# Mutating a nanobody against a bacterial DUF814 protein

The target is a bacterial DUF814 domain-containing protein.

Target sequence: MPFKIKKFLSSTGLEILVGQDDASNDYLTFRVAHANDVWFHVNGTPGSHVILRCGDTKVQPDKESLREAGALAAWFSKMRTGGKVAVSYCFVKQVGKPRGMRPGKVTLKSAKKLLVRPELLEEIK

Starting nanobody, numbered sequentially along the chain: QVQLVESGGGLVQAGGSLRLSCAASGFSFGDMLFNWFRRAPGKEREFVAAILWEEGYVFYTDSVQGRFTISRDHAKNTVSLQMNSLRPEDTAVYYCAALVLTMGDVSNYWGQGTRVTVSA

The predicted pose of the binder on its target:
Amino acid sequence: MPFKIKKFLSSTGLEILVGQDDASNDYLTFRVAHANDVWFHVNGTPGSHVILRCGDTKVQPDKESLREAGALAAWFSKMRTGGKVAVSYCFVKQVGKPRGMRPGKVTLKSAKKLLVRPELLEEIK
Amino acid sequence: QVQLVESGGGLVQAGGSLRLSCAASGFSFGDMLFNWFRRAPGKEREFVAAILWEEGYVFYTDSVQGRFTISRDHAKNTVSLQMNSLRPEDTAVYYCAALVLTMGDVSNYWGQGTRVTVSA
């Protein structure tokens, strides 16, 4: 079965990738993501893993792209219909997968938090 | 204030080596990703290598894998790029950059660049 990953563009042209199930989240985070990518996930509840791709030499991460990736993480979570949602983010290599942990579950060495409203962006193919 | 200063560029024959250094000051070193980028004449800036300051994970673009080595020295607050088996196509201005994640924000810092010329 192919992995299920949705793709979006931030306002400044960075790719944002969103896993659509637990297996796809693990694949995205541990096989697709690169060292300079930023990882996002809603705090304390089930939701998608979100990757902000930062590897293009022309486009660097910016505050608006950070907000938009966080807003997508909130949208693809159980907190979609709430107000502002806390979203954790860190560099992808700061996300760990201890042995025996269930698909989609991870540990974080260090994370920053973003408070955002859930927002869907226009999907690209 | 965050400052990045590159050094070590110059002229070298193909097949030779250079070591670039980036001296960093004025910031907390926890959640930082240090990068080397390069810009060849008439081309777009491109990613070369990166290192997570605290964790030490390293990453390279395909064209330099096995020839270039990025490293960090916590005691001297420096990031280095050892460039071996240099080719004319490695000719570029090389930039040290730092990507810093903060609460609710992201900051990018850039050095002024150091020129590397590889002659045939």

Every structure and outcome here comes from computational prediction rather than laboratory measurement.

1. Q: If we mutate the binder's Leu99 to Arg, should we expect an improvement? A: No, expect a large decline. In the starting design, our current lead, this CDR3 leucine rests against target Pro61 and Phe91. A long, charged side chain probably suits those nonpolar rings poorly.

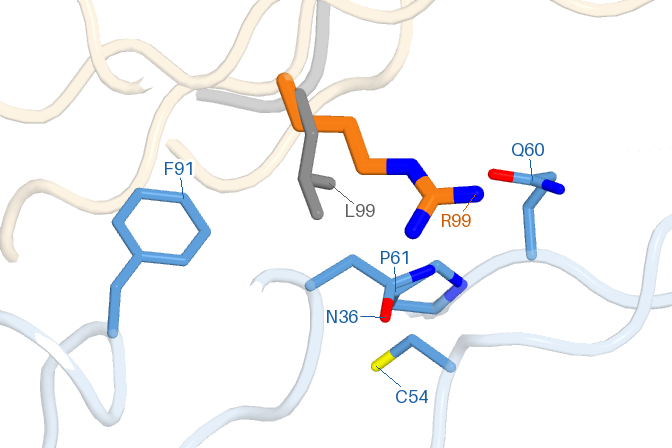
Leu99 to Arg overlaid on the lead's pose near target Pro61 and Phe91, with the old side chain gray, the new one orange and target residues blue. Dashes in these pictures mark polar contacts in a single prediction; the text follows the consensus of the predictions, so the two can differ.

2. Q: Say we change Leu99 to Glu. Gain, loss, or no real change in predicted binding? A: A large loss. Neither this mutant nor the arginine version can be placed reliably on the target. Since both charges fare badly, the likely problem is giving up hydrophobic contact.

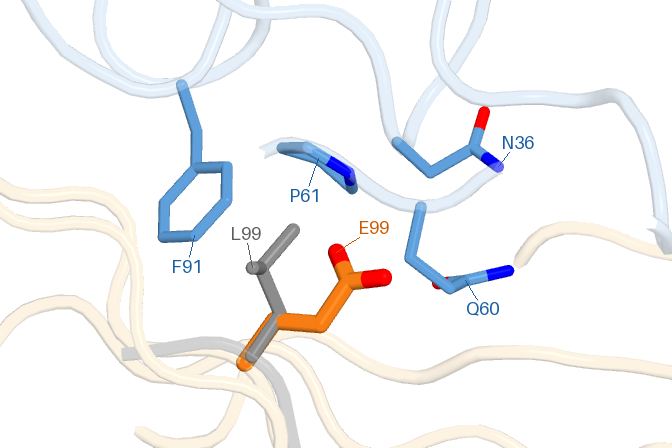
Leu99 to Glu, overlaid near target Gln60, Pro61 and Phe91.

3. Q: Do Asn35 to Asp and Glu55 to Ala weaken or strengthen the modelled grip? A: They weaken it greatly. In the lead, Asn35 in CDR1 only grazes target Asn36, while Glu55 in CDR2 hydrogen-bonds to target Gln94. Alanine cannot keep that bond and aspartate adds a charge near the interface, so either could be responsible.

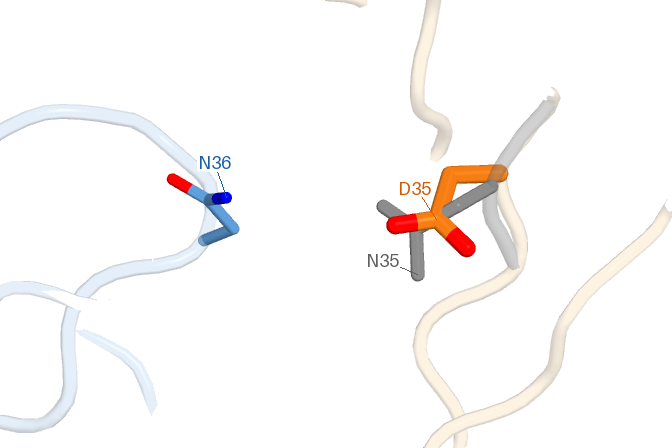
Asn35 to Asp, overlaid beside target Asn36.

4. Q: With Met103 to Gly and Asp105 to Arg, is the mutant predicted to bind more tightly or more loosely than the current lead? A: Much more loosely. In CDR3, Met103 lies against target Lys113 and Asp105 against target Lys63. Glycine removes a side chain and arginine reverses a charge, but this pair cannot separate the effects.

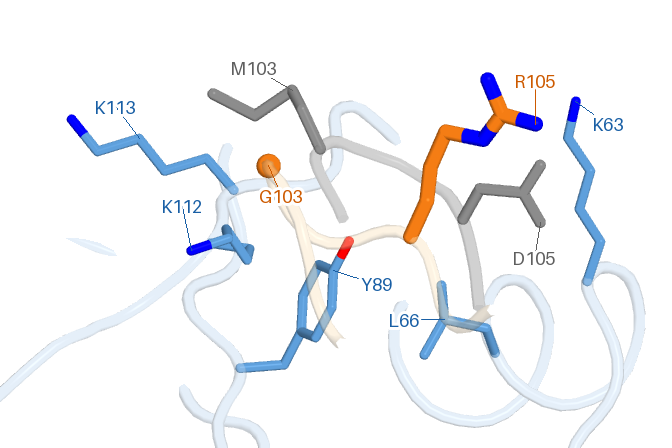
Met103 to Gly and Asp105 to Arg, overlaid near target Lys63, Tyr89 and Lys113.

5. Q: Is predicted binding impaired by Asp105 to Arg alone? A: Yes, severely, even with Met103 intact. Arginine would put a positive charge beside target Lys63. The repulsion may also disturb the hydrogen bond from the binder's backbone at this position to target Tyr89.

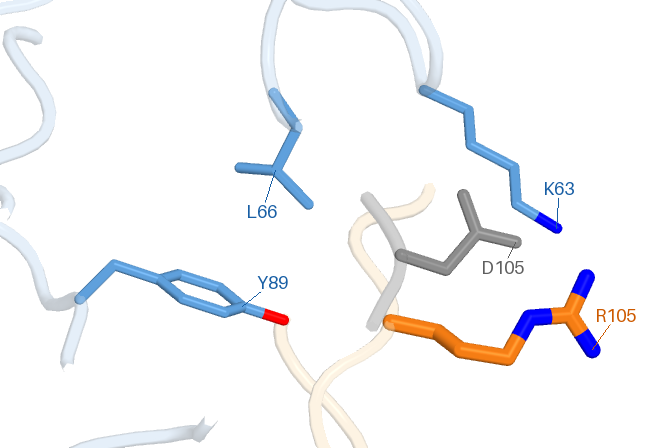
Asp105 to Arg, overlaid near target Lys63, Leu66 and Tyr89.

6. Q: If we introduce Asn35 to Gly and Gly104 to Ile, should we expect the binder to improve? A: No, expect a steep decline. Asn35 has little contact with the target, but the backbone of Gly104 in CDR3 hydrogen-bonds to target Tyr89. Isoleucine could crowd that close approach, although glycine at 35 might also unsettle the nanobody.

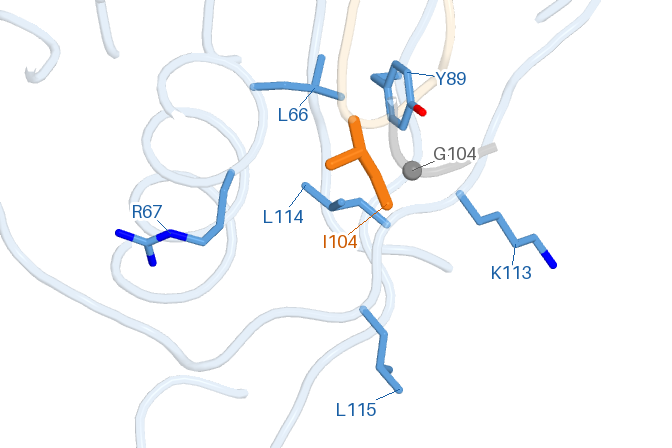
Gly104 to Ile, overlaid near target Leu66, Tyr89 and Lys113.

7. Q: Say we combine Leu33 to Ile with Asn108 to Leu. Gain, loss, or no real change? A: A large predicted loss. Leu33 in CDR1 contacts target Asn36 and Phe91. Asn108 in CDR3 touches target Gln60 and hydrogen-bonds to the backbone of target Pro61. The altered branching at 33, the missing polar group at 108, or both may matter.

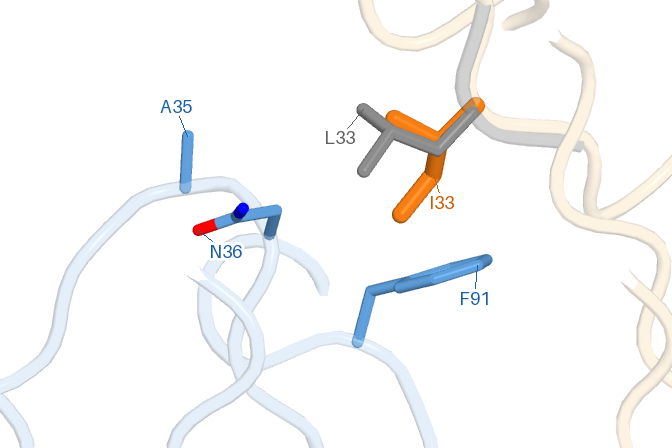
Leu33 to Ile, overlaid near target Ala35, Asn36 and Phe91.

8. Q: Does Leu33 to Thr weaken or strengthen the modelled grip? A: It weakens it sharply. Threonine is shorter and more polar than leucine and, like isoleucine, branches close to the backbone. It probably cannot reproduce leucine's fit against target Phe91.

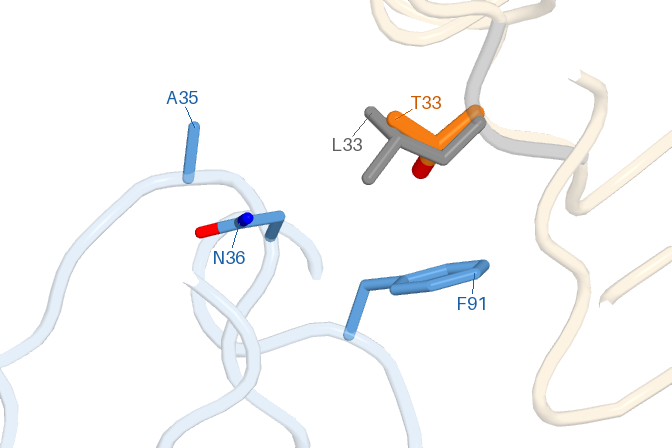
Leu33 to Thr, overlaid near target Ala35, Asn36 and Phe91.

9. Q: Should Phe59 to Tyr with Asp105 to Met bind more tightly or more loosely than the current lead? A: Far more loosely, by prediction. Phe59 in CDR2 lies against target Ala35 and Lys93, where tyrosine must fit an extra hydroxyl. Methionine removes the negative charge beside target Lys63. Their separate costs are unknown.

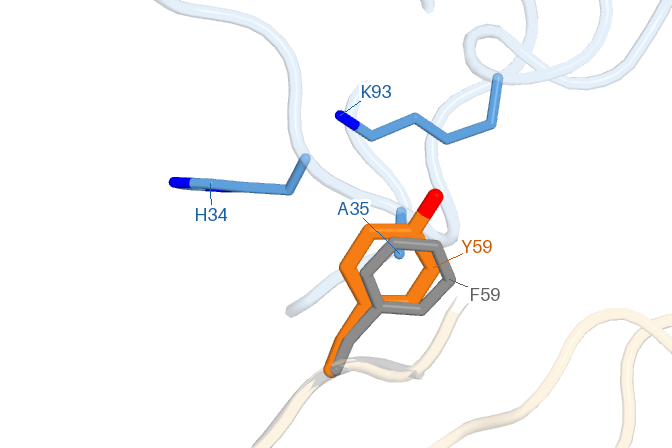
Phe59 to Tyr, overlaid near target His34, Ala35 and Lys93.

10. Q: Is predicted binding impaired by Val106 to Leu? A: Yes, badly. This CDR3 valine touches target Asp62, which does little to explain such a large effect. Leucine is still hydrophobic but branches farther from the backbone, so shape is a plausible cause.

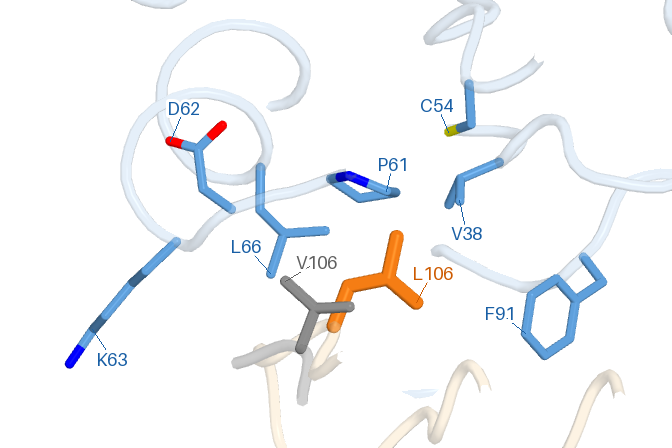
Val106 to Leu, overlaid near target Pro61, Asp62 and Leu66.

11. Q: If we introduce Leu101 to Phe and Asp105 to Glu, should we expect an improvement? A: No, expect a large decline. Leu101 in CDR3 nestles among target strand residues Val38, Tyr89, Cys90 and Phe91, where a ring may be too bulky. Glutamate keeps the charge at 105, but its extra length could also contribute.

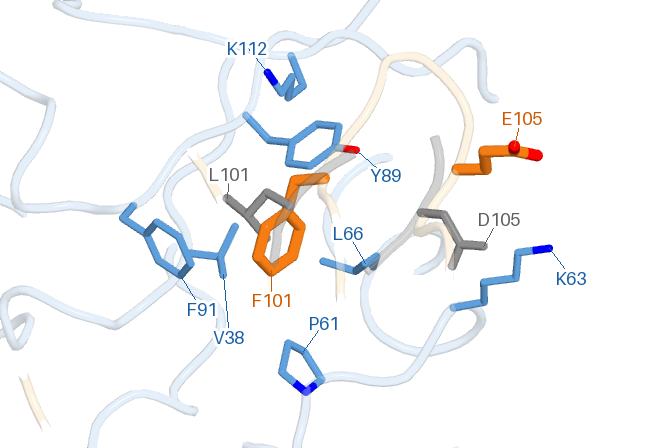
Leu101 to Phe and Asp105 to Glu, with target Val38, Lys63, Tyr89 and Phe91.

12. Q: Say we change Glu55 to Thr. Gain, loss, or no real change? A: A large predicted loss. Threonine can form hydrogen bonds, but it is uncharged and probably too short to reach target Gln94 as glutamate does.

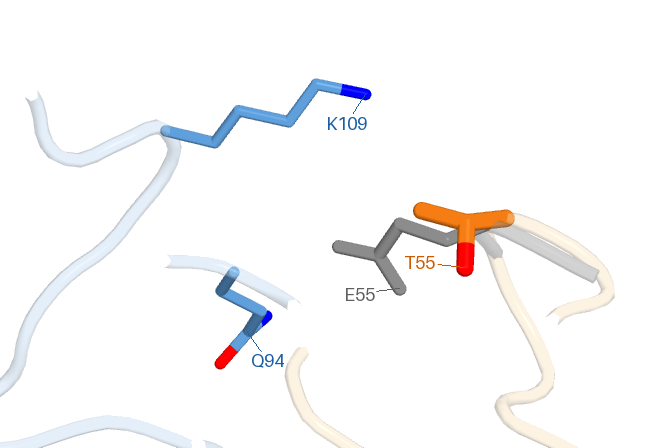
Glu55 to Thr, overlaid near target Gln94 and Lys109.

13. Q: Do Phe59 to Tyr and Asn108 to Ile weaken or strengthen the modelled grip? A: They weaken it greatly. Isoleucine's side chain cannot hydrogen-bond to the backbone of target Pro61, and tyrosine again alters the ring beside target Ala35 and Lys93. Neither mutation is isolated, so the blame stays uncertain.

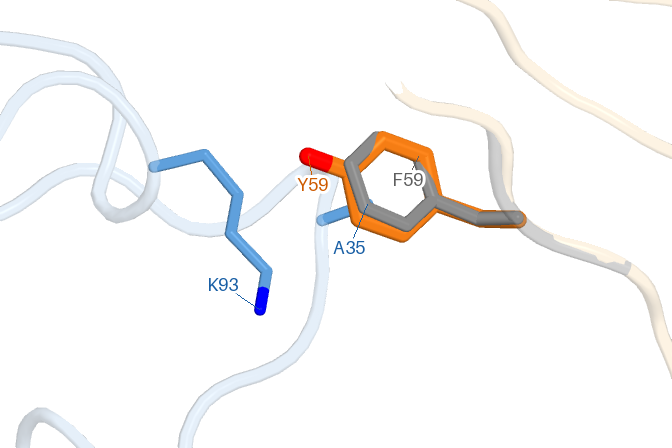
Phe59 to Tyr, overlaid near target Ala35 and Lys93.

14. Q: Is the Met103 to Asp mutant predicted to bind more tightly or more loosely than the current lead? A: More tightly, and it becomes the lead. Methionine simply rests against target Lys113, whereas aspartate hydrogen-bonds to that residue's backbone. A negative charge may also suit this target strand, which carries Lys112 and Lys113.

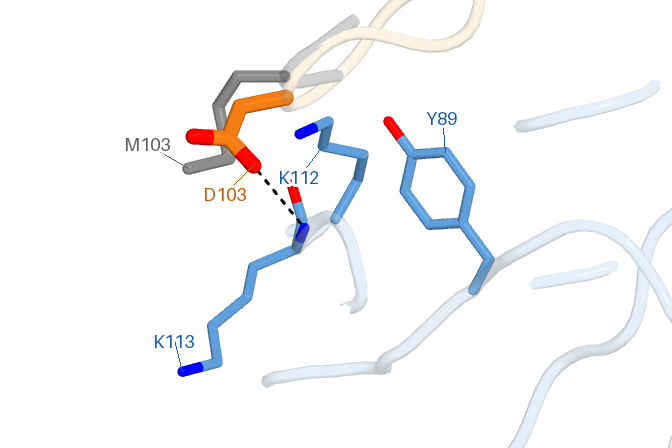
Met103 to Asp, with target Tyr89, Lys112 and Lys113.

15. Q: Is predicted binding impaired by adding Tyr57 to Ile and Val106 to Ile? A: Not at all; it is greatly enhanced, and both join Asp103 in the current lead. In CDR2, Ile57 gives up most of tyrosine's contact with target Lys93. Ile106 meets target Pro61, Asp62 and Leu66, just as valine does in the Asp103 design. It may fill that space better while keeping the early branching that leucine lacks. Elsewhere, binder Phe47 gains contact with target Ala35, and binder Leu52 with target Gln94. Binder Asn108 now leans on target Pro61, losing its hydrogen bond to that backbone and its packing against target Gln60. Neither mutation can take sole credit.

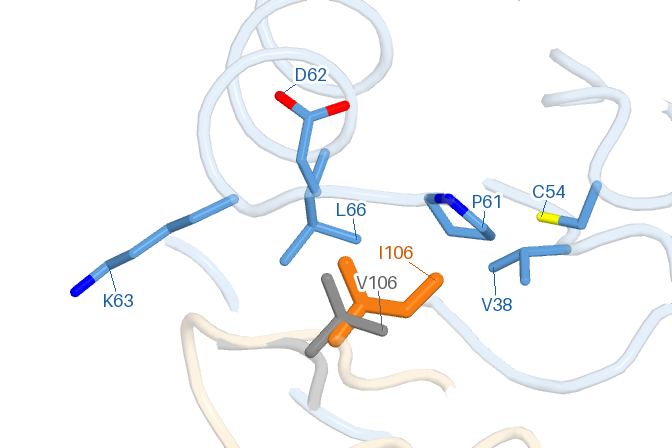
Val106 to Ile, with target Pro61, Asp62 and Leu66.

16. Q: If we mutate Glu55 to His, should we expect the binder to improve? A: No, expect a steep decline. Glu55 still hydrogen-bonds to target Gln94 in the current lead. Histidine is polar, like threonine, which suggests that glutamate's reach or charge matters more than polarity alone.

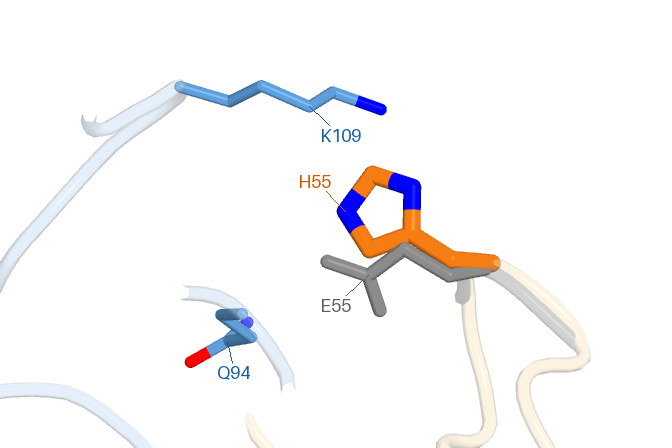
Glu55 to His, overlaid near target Gln94 and Lys109.

17. Q: Say we combine Thr102 to Ile with Ile106 to Tyr. Gain, loss, or no real change? A: A large predicted loss. Thr102 in CDR3 bonds to target Tyr89 through its backbone, which isoleucine could in principle still do. Tyrosine may overfill the space by target Pro61 and Leu66, though either mutation could be at fault.

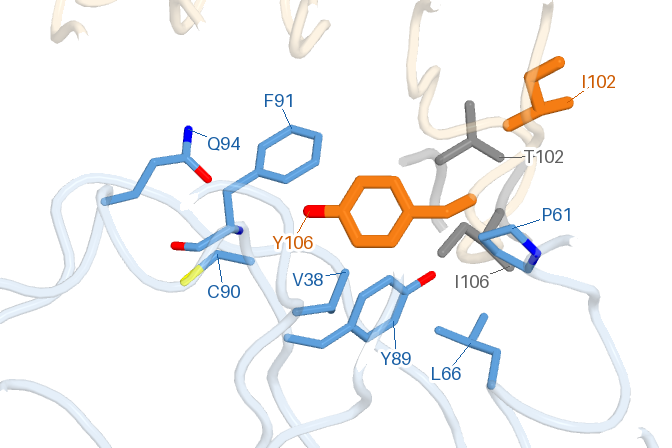
Thr102 to Ile and Ile106 to Tyr, overlaid near target Pro61, Leu66 and Tyr89.

18. Q: Does Asp31 to Arg weaken or strengthen the modelled grip? A: It weakens it sharply. In the current lead, this CDR1 aspartate sits against target Phe91 and Lys112. Arginine likely brings both excess bulk and repulsion from the lysine.

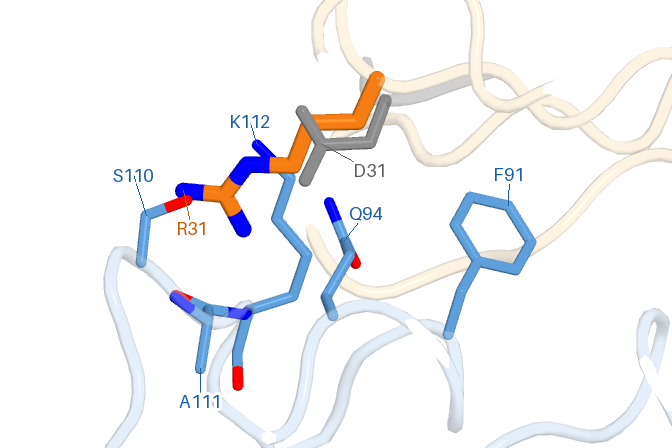
Asp31 to Arg, overlaid near target Phe91, Gln94 and Lys112.

The best design carries Tyr57 to Ile, Met103 to Asp and Val106 to Ile. It ranks far above the start, and its interface is predicted with confidence.

Final sequence: QVQLVESGGGLVQAGGSLRLSCAASGFSFGDMLFNWFRRAPGKEREFVAAILWEEGIVFYTDSVQGRFTISRDHAKNTVSLQMNSLRPEDTAVYYCAALVLTDGDISNYWGQGTRVTVSA

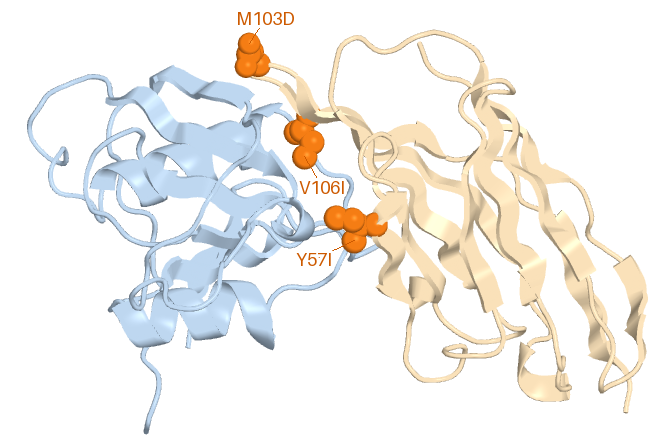
The final complex, with the target pale blue, the binder pale orange and side chains that differ from the start as orange spheres.

So what does this target want from a binder? The predictions favor a closely fitted hydrophobic center: binder Leu33, Leu99 and Leu101 around target Phe91, with binder Ile106 against target Pro61 and Leu66. The CDR3 backbone at Thr102, Gly104 and Asp105 hydrogen-bonds to target Tyr89. In CDR2, Leu52 and Phe59 cover target Lys93, and position 57 needs no aromatic ring, at least alongside Ile106.

Around that center, the predictions favor acidic binder residues: Asp31 by target Lys112, Asp103 by target Lys113, Asp105 by target Lys63 and Glu55 reaching target Gln94. They argue against either charge at binder position 99, arginine at 31 or 105, threonine at 33, leucine at 106 and replacing Glu55. Extra bulk at 59, 101 or 104, tyrosine at 106 and hydrophobic residues at 108 also look unfavorable, though that evidence comes only from paired mutations.